# Design review: a minibinder for the Bacillus exosporium leader peptide

Target, the exosporium leader peptide from Bacillus: MTGPTGATGATGMTGLGVTPAFGMLNTDPVTDIPAVTDTNIDFTVTGPFSGVILSTADNSITVGSTGVYAVTFSTGVSVFGEDSGILIINFTINDTVNFLSQIRIDLDQGNRIMVSKIVLLSLNQGDVLRVLIRLSSGPVSFGDASFVVEKVG

Starting minibinder: SRKEEGRRLRRKLDRALAAGDAEAAEKYLNQLVEVWALGGAPPDAEYYVRQAREIIDEYKAYQEKLEKQ

In silico complex, binder last:
């Protein structure tokens, strides 16, 4: 942000008079949650935000202005008690699955990994974002999850 | 056994789904449905098959989109 390379269009985005738009939802730290197919990830903790609506009740971030957003999801994933497991996750925009956000995990017993994906999404004012578990199989849990949006243009 | 074959096929299907391999996933799904029709289907079988089919269809649709570019 403070770098000289900000002489491009990004410098204009960081100037005075540009209203920041960002927000974050998290699960409780140090808590593993069994994955359930076709359920939205349940966020219980709000982070810093401006220009978006965070809802732990609806597990959503609603953007307040049209633009391009960097949208990030990260989570720990672990498999317990069985040989292996699968977890497939997508963002949804107004309850419609976004294919390019897909995270696919195939994990053997006894392993824990952290996974993350960032996508750029063109969003309209009022668009509602959630993180959907599309499919889980085997004894898969997730935890230490973070869902972040930041308007970049 | 039939139960062992079902578990093995489900695992192969899971791996194909995770790899984004629509062709392999569809092959294993078809075989799995046949095995489960003979008995031994788990309680979630119908729901799992529906979800797997939807994901396979999404993979195919995306592949077709890329081929038309």
């Amino acid at each position: 942000m403070t770098g000289p390379t900000g002489a491009t269009g990004a410098t204009g985005m960081t100037g005075l008079g540009v209203t920041p738009a960002f927000g974050m939802l998290n699960t409780d730290p140090v808590t593993d949650i069994p994955a359930v197919t076709d359920t939205n990830i349940d966020f219980t903790v709000t982070g810093p935000f401006s220009g978006v609506i965070l809802s732990t009740a609806d597990n959503s971030i609603t953007v307040g202005s049209t633009g391009v957003y960097a949208v990030t999801f990260s989570t720990g994933v672990s498999v317990f008690g069985e040989d292996s497991g699968i977890l497939i996750i997508n963002f949804t925009i107004n309850d419609t699955v976004n294919f390019l956000s897909q995270i696919r995990i195939d994990l053997d017993q006894g392993n824990r990994i952290m996974v993350s994906k960032i996508v750029l999404l063109s969003l309209n004012q009022g668009d509602v974002l959630r993180v959907l578990i599309r499919l889980s199989s085997g004894p898969v849990s997730f935890g230490d999850a973070s869902f972040v949006v930041e308007k970049v243009g | 056994s039939r139960k062992e074959e079902g578990r093995r096929l489900r695992r192969k299907l899971d791996r194909a789904l995770a790899a984004g391999d629509a062709e392999a996933a569809e092959k294993y799904l078809n075989q799995l449905v046949e095995v489960w029709a003979l008995g031994g289907a788990p309680p979630d079988a119908e729901y799992y098959v529906r979800q797997a089919r939807e994901i396979i269809d999404e993979y195919k649709a995306y592949q077709e989109k890329l081929e038309k570019q």

All structures and binding outcomes here are predictions, with no experimental measurements behind them.

## Helix 3 along target Phe99, Arg134 and Thr37

Should Glu58→Ser + Tyr62→Ser be adopted, the target is predicted to be held far more weakly. In the parent, meaning the best design so far, Glu58 forms a salt bridge with target Arg134, and Tyr62 rests against target Phe99 and Leu100. Serine is probably too short for either job, but the variant cannot be placed reliably, and the two effects cannot be separated.

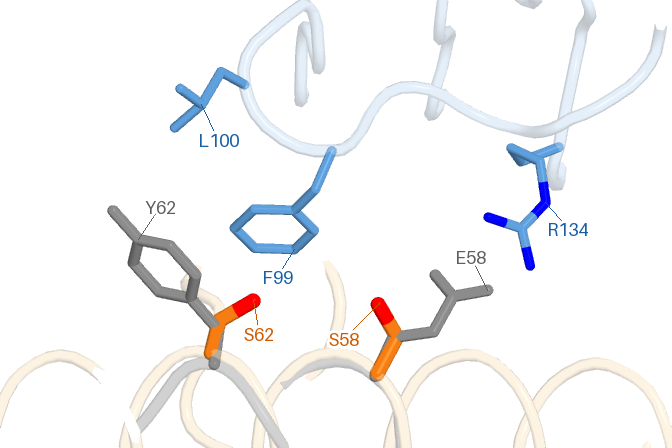
Glu58→Ser + Tyr62→Ser laid onto the parent's pose, with old side chains gray, new ones orange, and target Phe99, Leu100 and Arg134 blue. Dashes in these pictures mark polar contacts in a single prediction; the text counts only contacts that most of the models share.

For Ile55→His, the computed result is a large loss relative to the parent. Ile55 lies against target Arg134 and Leu135, whereas the variant has no dependable pose. A polar ring plausibly fits badly where an aliphatic side chain meets leucine and the stem of arginine.

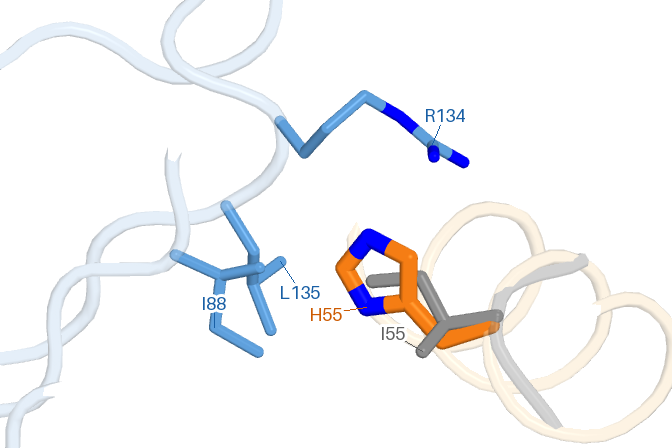
Ile55→His laid onto the parent's pose, beside target Ile88, Arg134 and Leu135.

On Gln51→Ile, the predicted verdict is a much improved binder, which becomes the parent. Both side chains touch target Thr37, so the contacts alone do not explain the gain. One possibility is that partly burying the glutamine amide carries a cost that a nonpolar residue avoids.

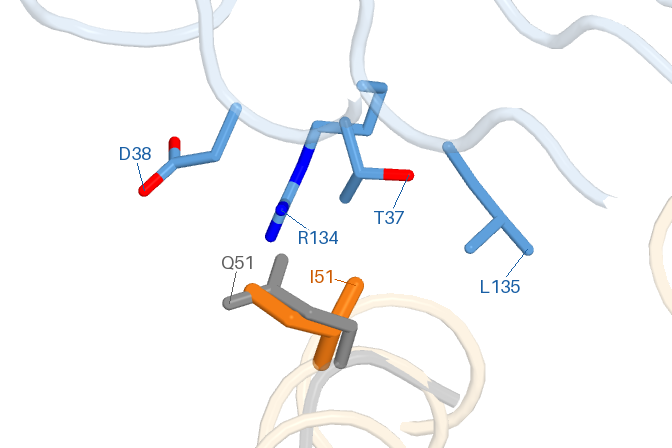
Gln51→Ile with target Thr37, Asp38, Arg134 and Leu135.

## Helix 1, its adjoining loop and the target's Arg104 strand

Compared with the parent, Gly20→Gln registers as about equivalent in predicted binding and is not kept. The loop glycine only grazes target Arg104, while glutamine lies against it and forms a hydrogen bond. Binder Ala18 loses its backbone hydrogen bond to the same arginine, so the changes may cancel.

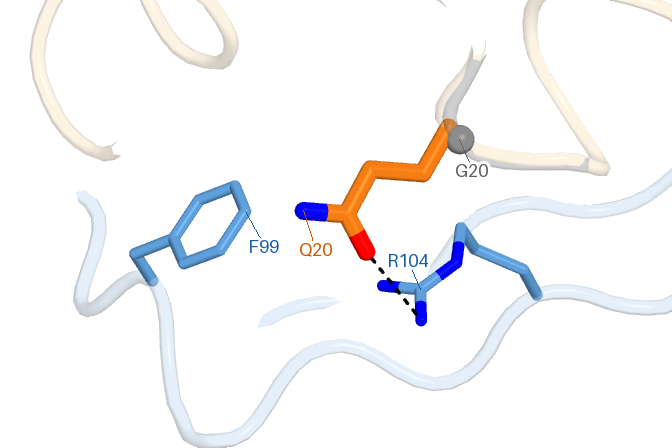
Gly20→Gln with target Phe99 and Arg104.

Against the parent, Arg11→Lys + Gly20→Gln is predicted to leave binding essentially unchanged. Lysine preserves the salt bridge from helix 1 to target Asp83, suggesting that either positive side chain serves. Gln20 repeats its exchange of hydrogen bonds at target Arg104, and binder Tyr59 gains one to target Gln102 without evident benefit. The parent stays.

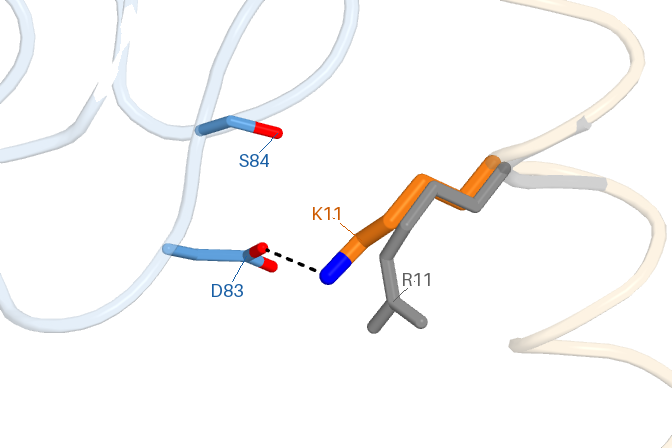
Arg11→Lys with target Asp83 and Ser84.

With Ala18→Glu + Tyr47→Asn, the target is expected to be held more weakly. Glu18 keeps alanine's contacts with target Ile86 and Arg104 and extends along Ile105 and Asp106, but brings its negative charge close to that aspartate. On helix 3, Asn47 scarcely reaches target Thr37, which tyrosine lay against, and Ile51 loses that contact too. Repulsion, lost packing or both may outweigh a new salt bridge from binder Arg50 to target Asp38.

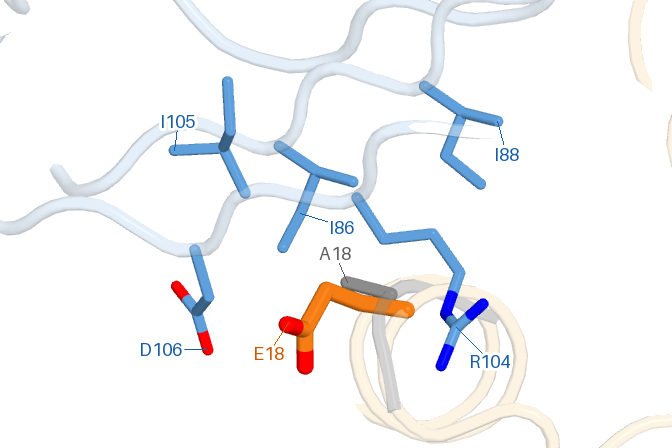
Ala18→Glu with target Ile86, Ile88, Arg104, Ile105 and Asp106.

The next round examines Ala18→Lys + Glu58→Leu, and the result is a large loss in predicted binding. No trustworthy pose emerges. Leucine cannot keep the salt bridge to target Arg134, and lysine puts a long, charged side chain where alanine met target Ile86 and Arg104. Either could contribute.

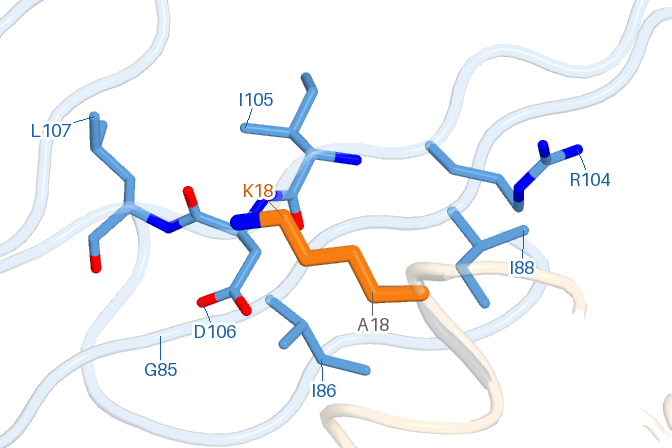
Ala18→Lys laid onto the parent's pose, near target Ile86, Ile88, Arg104 and Asp106.

For Ala19→Met + Tyr59→Phe, the modelled verdict is an impaired binder. Position 19 on helix 1 only brushes target Arg104 with either side chain. Phe59 on helix 3 retains the contact with target Phe99 and adds one with Arg104, so the contacts leave this loss unexplained.

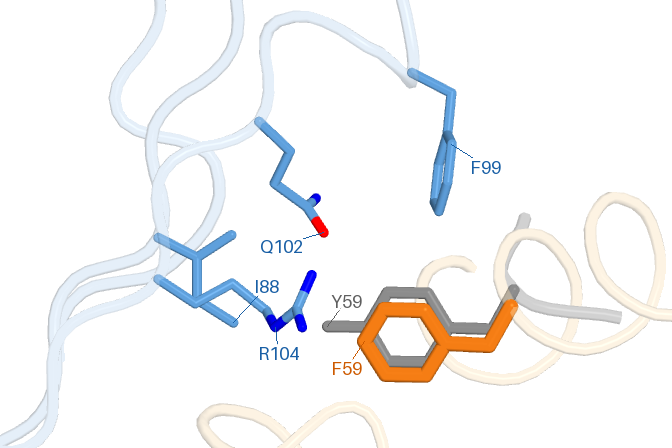
Tyr59→Phe with target Ile88, Phe99, Gln102 and Arg104.

Set beside the parent, Ala18→Ile + Tyr47→Val comes out better in predicted binding, and both mutations are carried forward. Ile18 keeps the backbone hydrogen bond to target Arg104 and spreads its packing from Ile86 to Ile88, Arg104, Ile105 and Asp106. Val47 only skims target Thr37 and Asp38. Elsewhere, binder Arg10 gains hydrogen bonds to target Ser136 and Ser137, and binder Leu17 meets target Leu135, while binder Arg15 loses its salt bridge to target Asp106. Broader, uncharged packing at position 18 is a plausible cause, though neither mutation is tested alone.

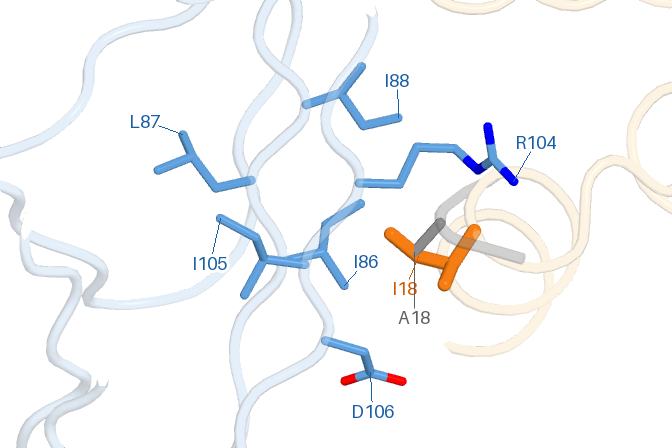
Ala18→Ile with target Ile86, Leu87, Ile88, Arg104, Ile105 and Asp106.

## Both helices around target Ile86, Arg134 and Leu135

Should Asp14→Ile + Glu58→Ile be adopted, the predicted hold on the target becomes far weaker. In the parent, Asp14 on helix 1 touches target Ile86 and hydrogen bonds to Ser137, while Glu58 touches target Phe99 and pairs with Arg134. Isoleucine can make neither polar interaction, which may explain the loss, although the variant's pose is too uncertain to confirm it.

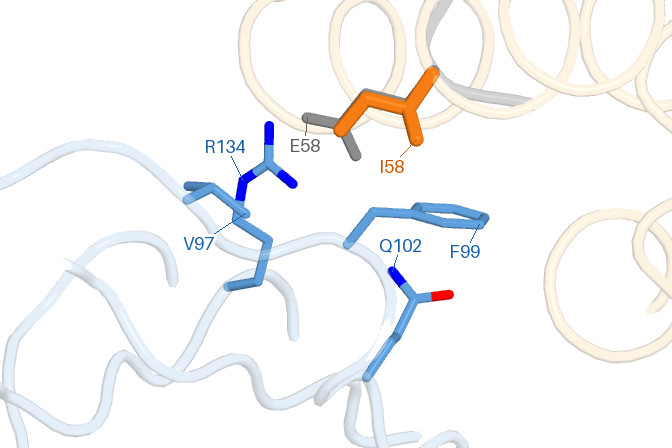
Glu58→Ile laid onto the parent's pose, near target Val97, Phe99, Gln102 and Arg134.

When Glu54→Asp + Glu58→Asp is examined, the computed result is rough parity, and the parent stays. Both helix 3 acids become shorter. Asp54 gives up its salt bridge to target Arg134, but Asp58 keeps its own, along with the contact to target Phe99. One acid within reach of the arginine appears sufficient here.

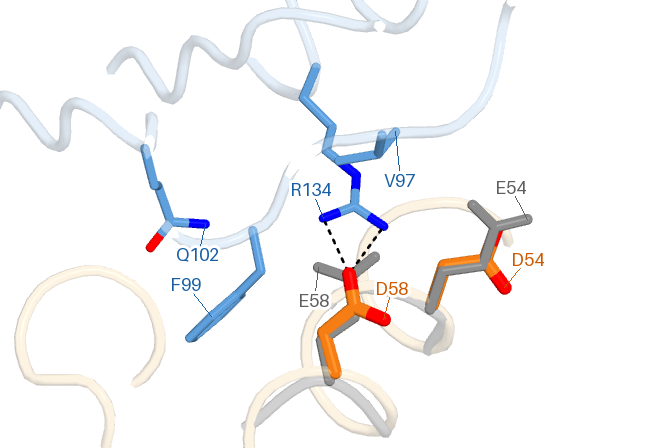
Glu54→Asp + Glu58→Asp with target Val97, Phe99, Gln102 and Arg134.

The predicted verdict on Leu17→Met + Val47→Arg is a weaker binder. Met17 on helix 1 meets target Leu135 as leucine does, and Arg47 reaches target Thr37 and hydrogen bonds to its backbone. Binder Arg15 also regains its salt bridge to target Asp106. These contacts do not account for the decline, though ordering two more flexible side chains might carry a cost.

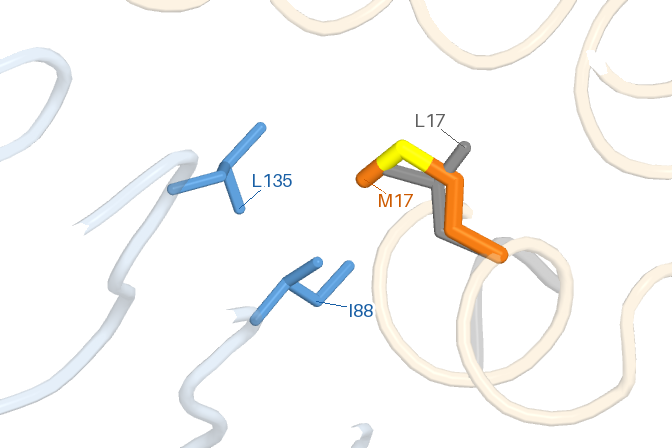
Leu17→Met with target Ile88 and Leu135.

Relative to the parent, Arg15→Lys + Ile18→Thr is computed to be about equivalent and is not kept. Lys15 forms a salt bridge with target Asp106, which arginine hardly reaches. Thr18 retains the backbone hydrogen bond and most of isoleucine's packing but loses target Ile105, and binder Leu17 parts from target Leu135. Threonine's similar branching may suffice, or the new bridge may offset a loss.

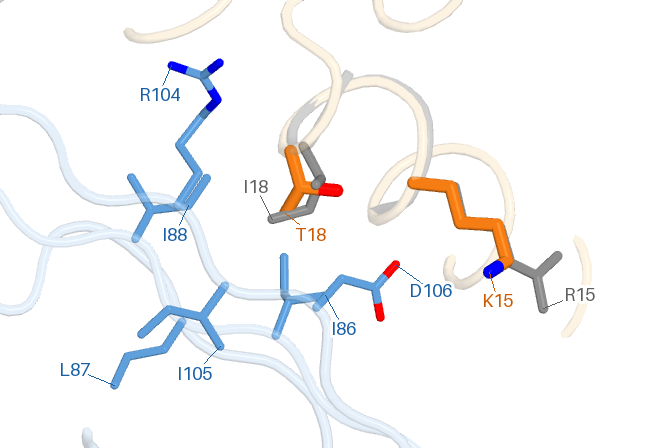
Arg15→Lys + Ile18→Thr with target Ile86, Ile88, Arg104, Ile105 and Asp106.

## Helix 3 side chains facing target Phe99 and Leu135

Against the parent, Glu58→Leu is predicted to give a poorer binder. Leucine still lies against target Phe99 but forfeits the salt bridge to Arg134, and binder Leu17 loses its contact with target Leu135. Since aspartate is tolerated at position 58, this single mutation suggests that charge matters more there than length.

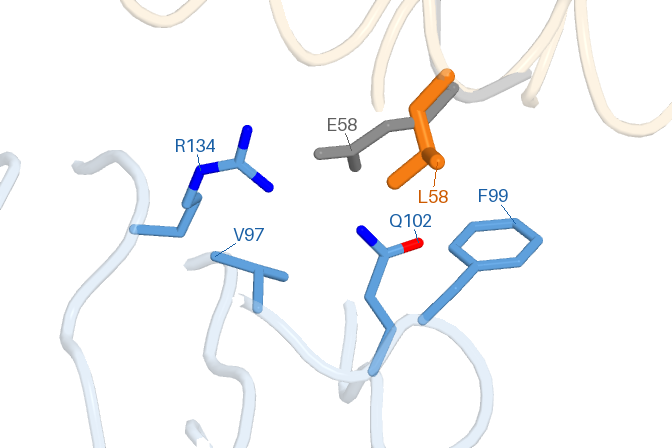
Glu58→Leu with target Val97, Phe99, Gln102 and Arg134.

With Tyr62→Phe, the target is expected to be held about as tightly, and the parent is retained. Either ring rests on target Phe99, so the hydroxyl appears dispensable.

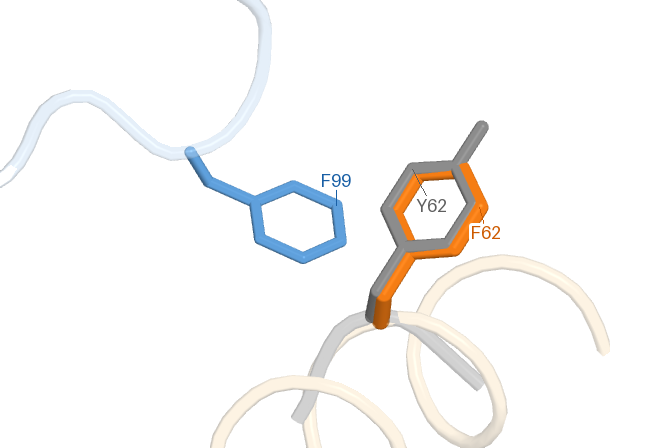
Tyr62→Phe with target Phe99.

For Ile51→Ala, the computed result is near parity with the parent, which stays. In this parent Ile51 touches target Thr37, Asp38, Arg134 and Leu135. Alanine keeps only Leu135, while binder Ile55 picks up target Ile88. The earlier gain at position 51 may therefore owe more to removing glutamine than to isoleucine's bulk, although the two rounds have different parents.

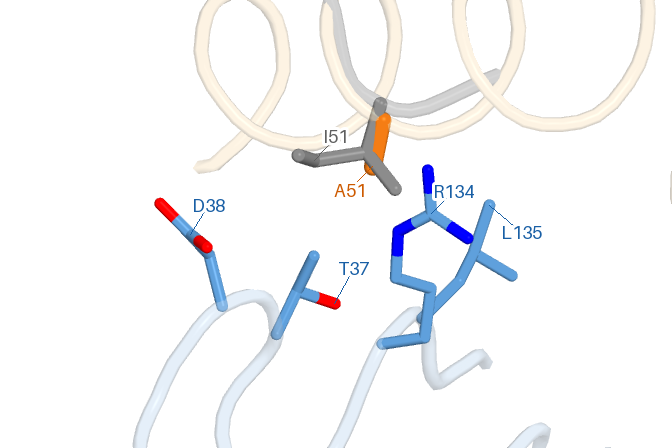
Ile51→Ala with target Thr37, Asp38, Arg134 and Leu135.

## The whole interface

The best design carries Ala18→Ile + Tyr47→Val + Gln51→Ile. It is predicted to bind far better than the start, and its interface is modelled with confidence.

Its sequence: SRKEEGRRLRRKLDRALIAGDAEAAEKYLNQLVEVWALGGAPPDAEVYVRIAREIIDEYKAYQEKLEKQ

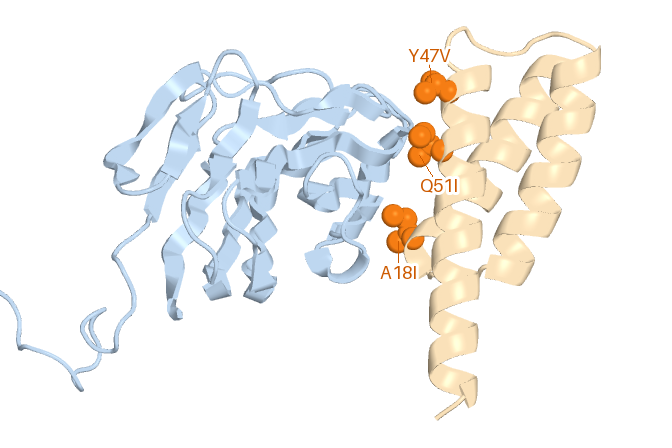
The whole final complex, with the target pale blue, the binder pale orange and the side chains that differ from the start as orange spheres.

The predictions favor a binder that lays two helices across the target's nonpolar Ile86, Ile88, Leu135 and Phe99, with polar partners alongside. On helix 1, they favor a branched, uncharged residue at position 18, whose backbone bonds to target Arg104: isoleucine, or threonine when accompanied by Lys15. Binder Leu17 covers target Leu135, while Arg10 and Asp14 supply hydrogen bonds to target Ser137.

On helix 3, they favor isoleucine at 55, a nonpolar residue at 51 that can be as small as alanine, and an acid at 58 to pair with target Arg134. Aromatic rings at 59 and 62 meet target Phe99, with tyrosine or phenylalanine serving at 62. Binder Tyr48 and Arg50 contact target Leu135 and Asp38 respectively, but their importance is untested.

The clearest things to avoid in the binder are histidine at 55, glutamine at 51 and loss of the negative charge at 58. Charged residues at 18, isoleucine at 14 and serine at 62 are also suspect, though each appears only alongside another mutation. Added contacts at positions 20 and 47 come with no predicted gain in the variants tried.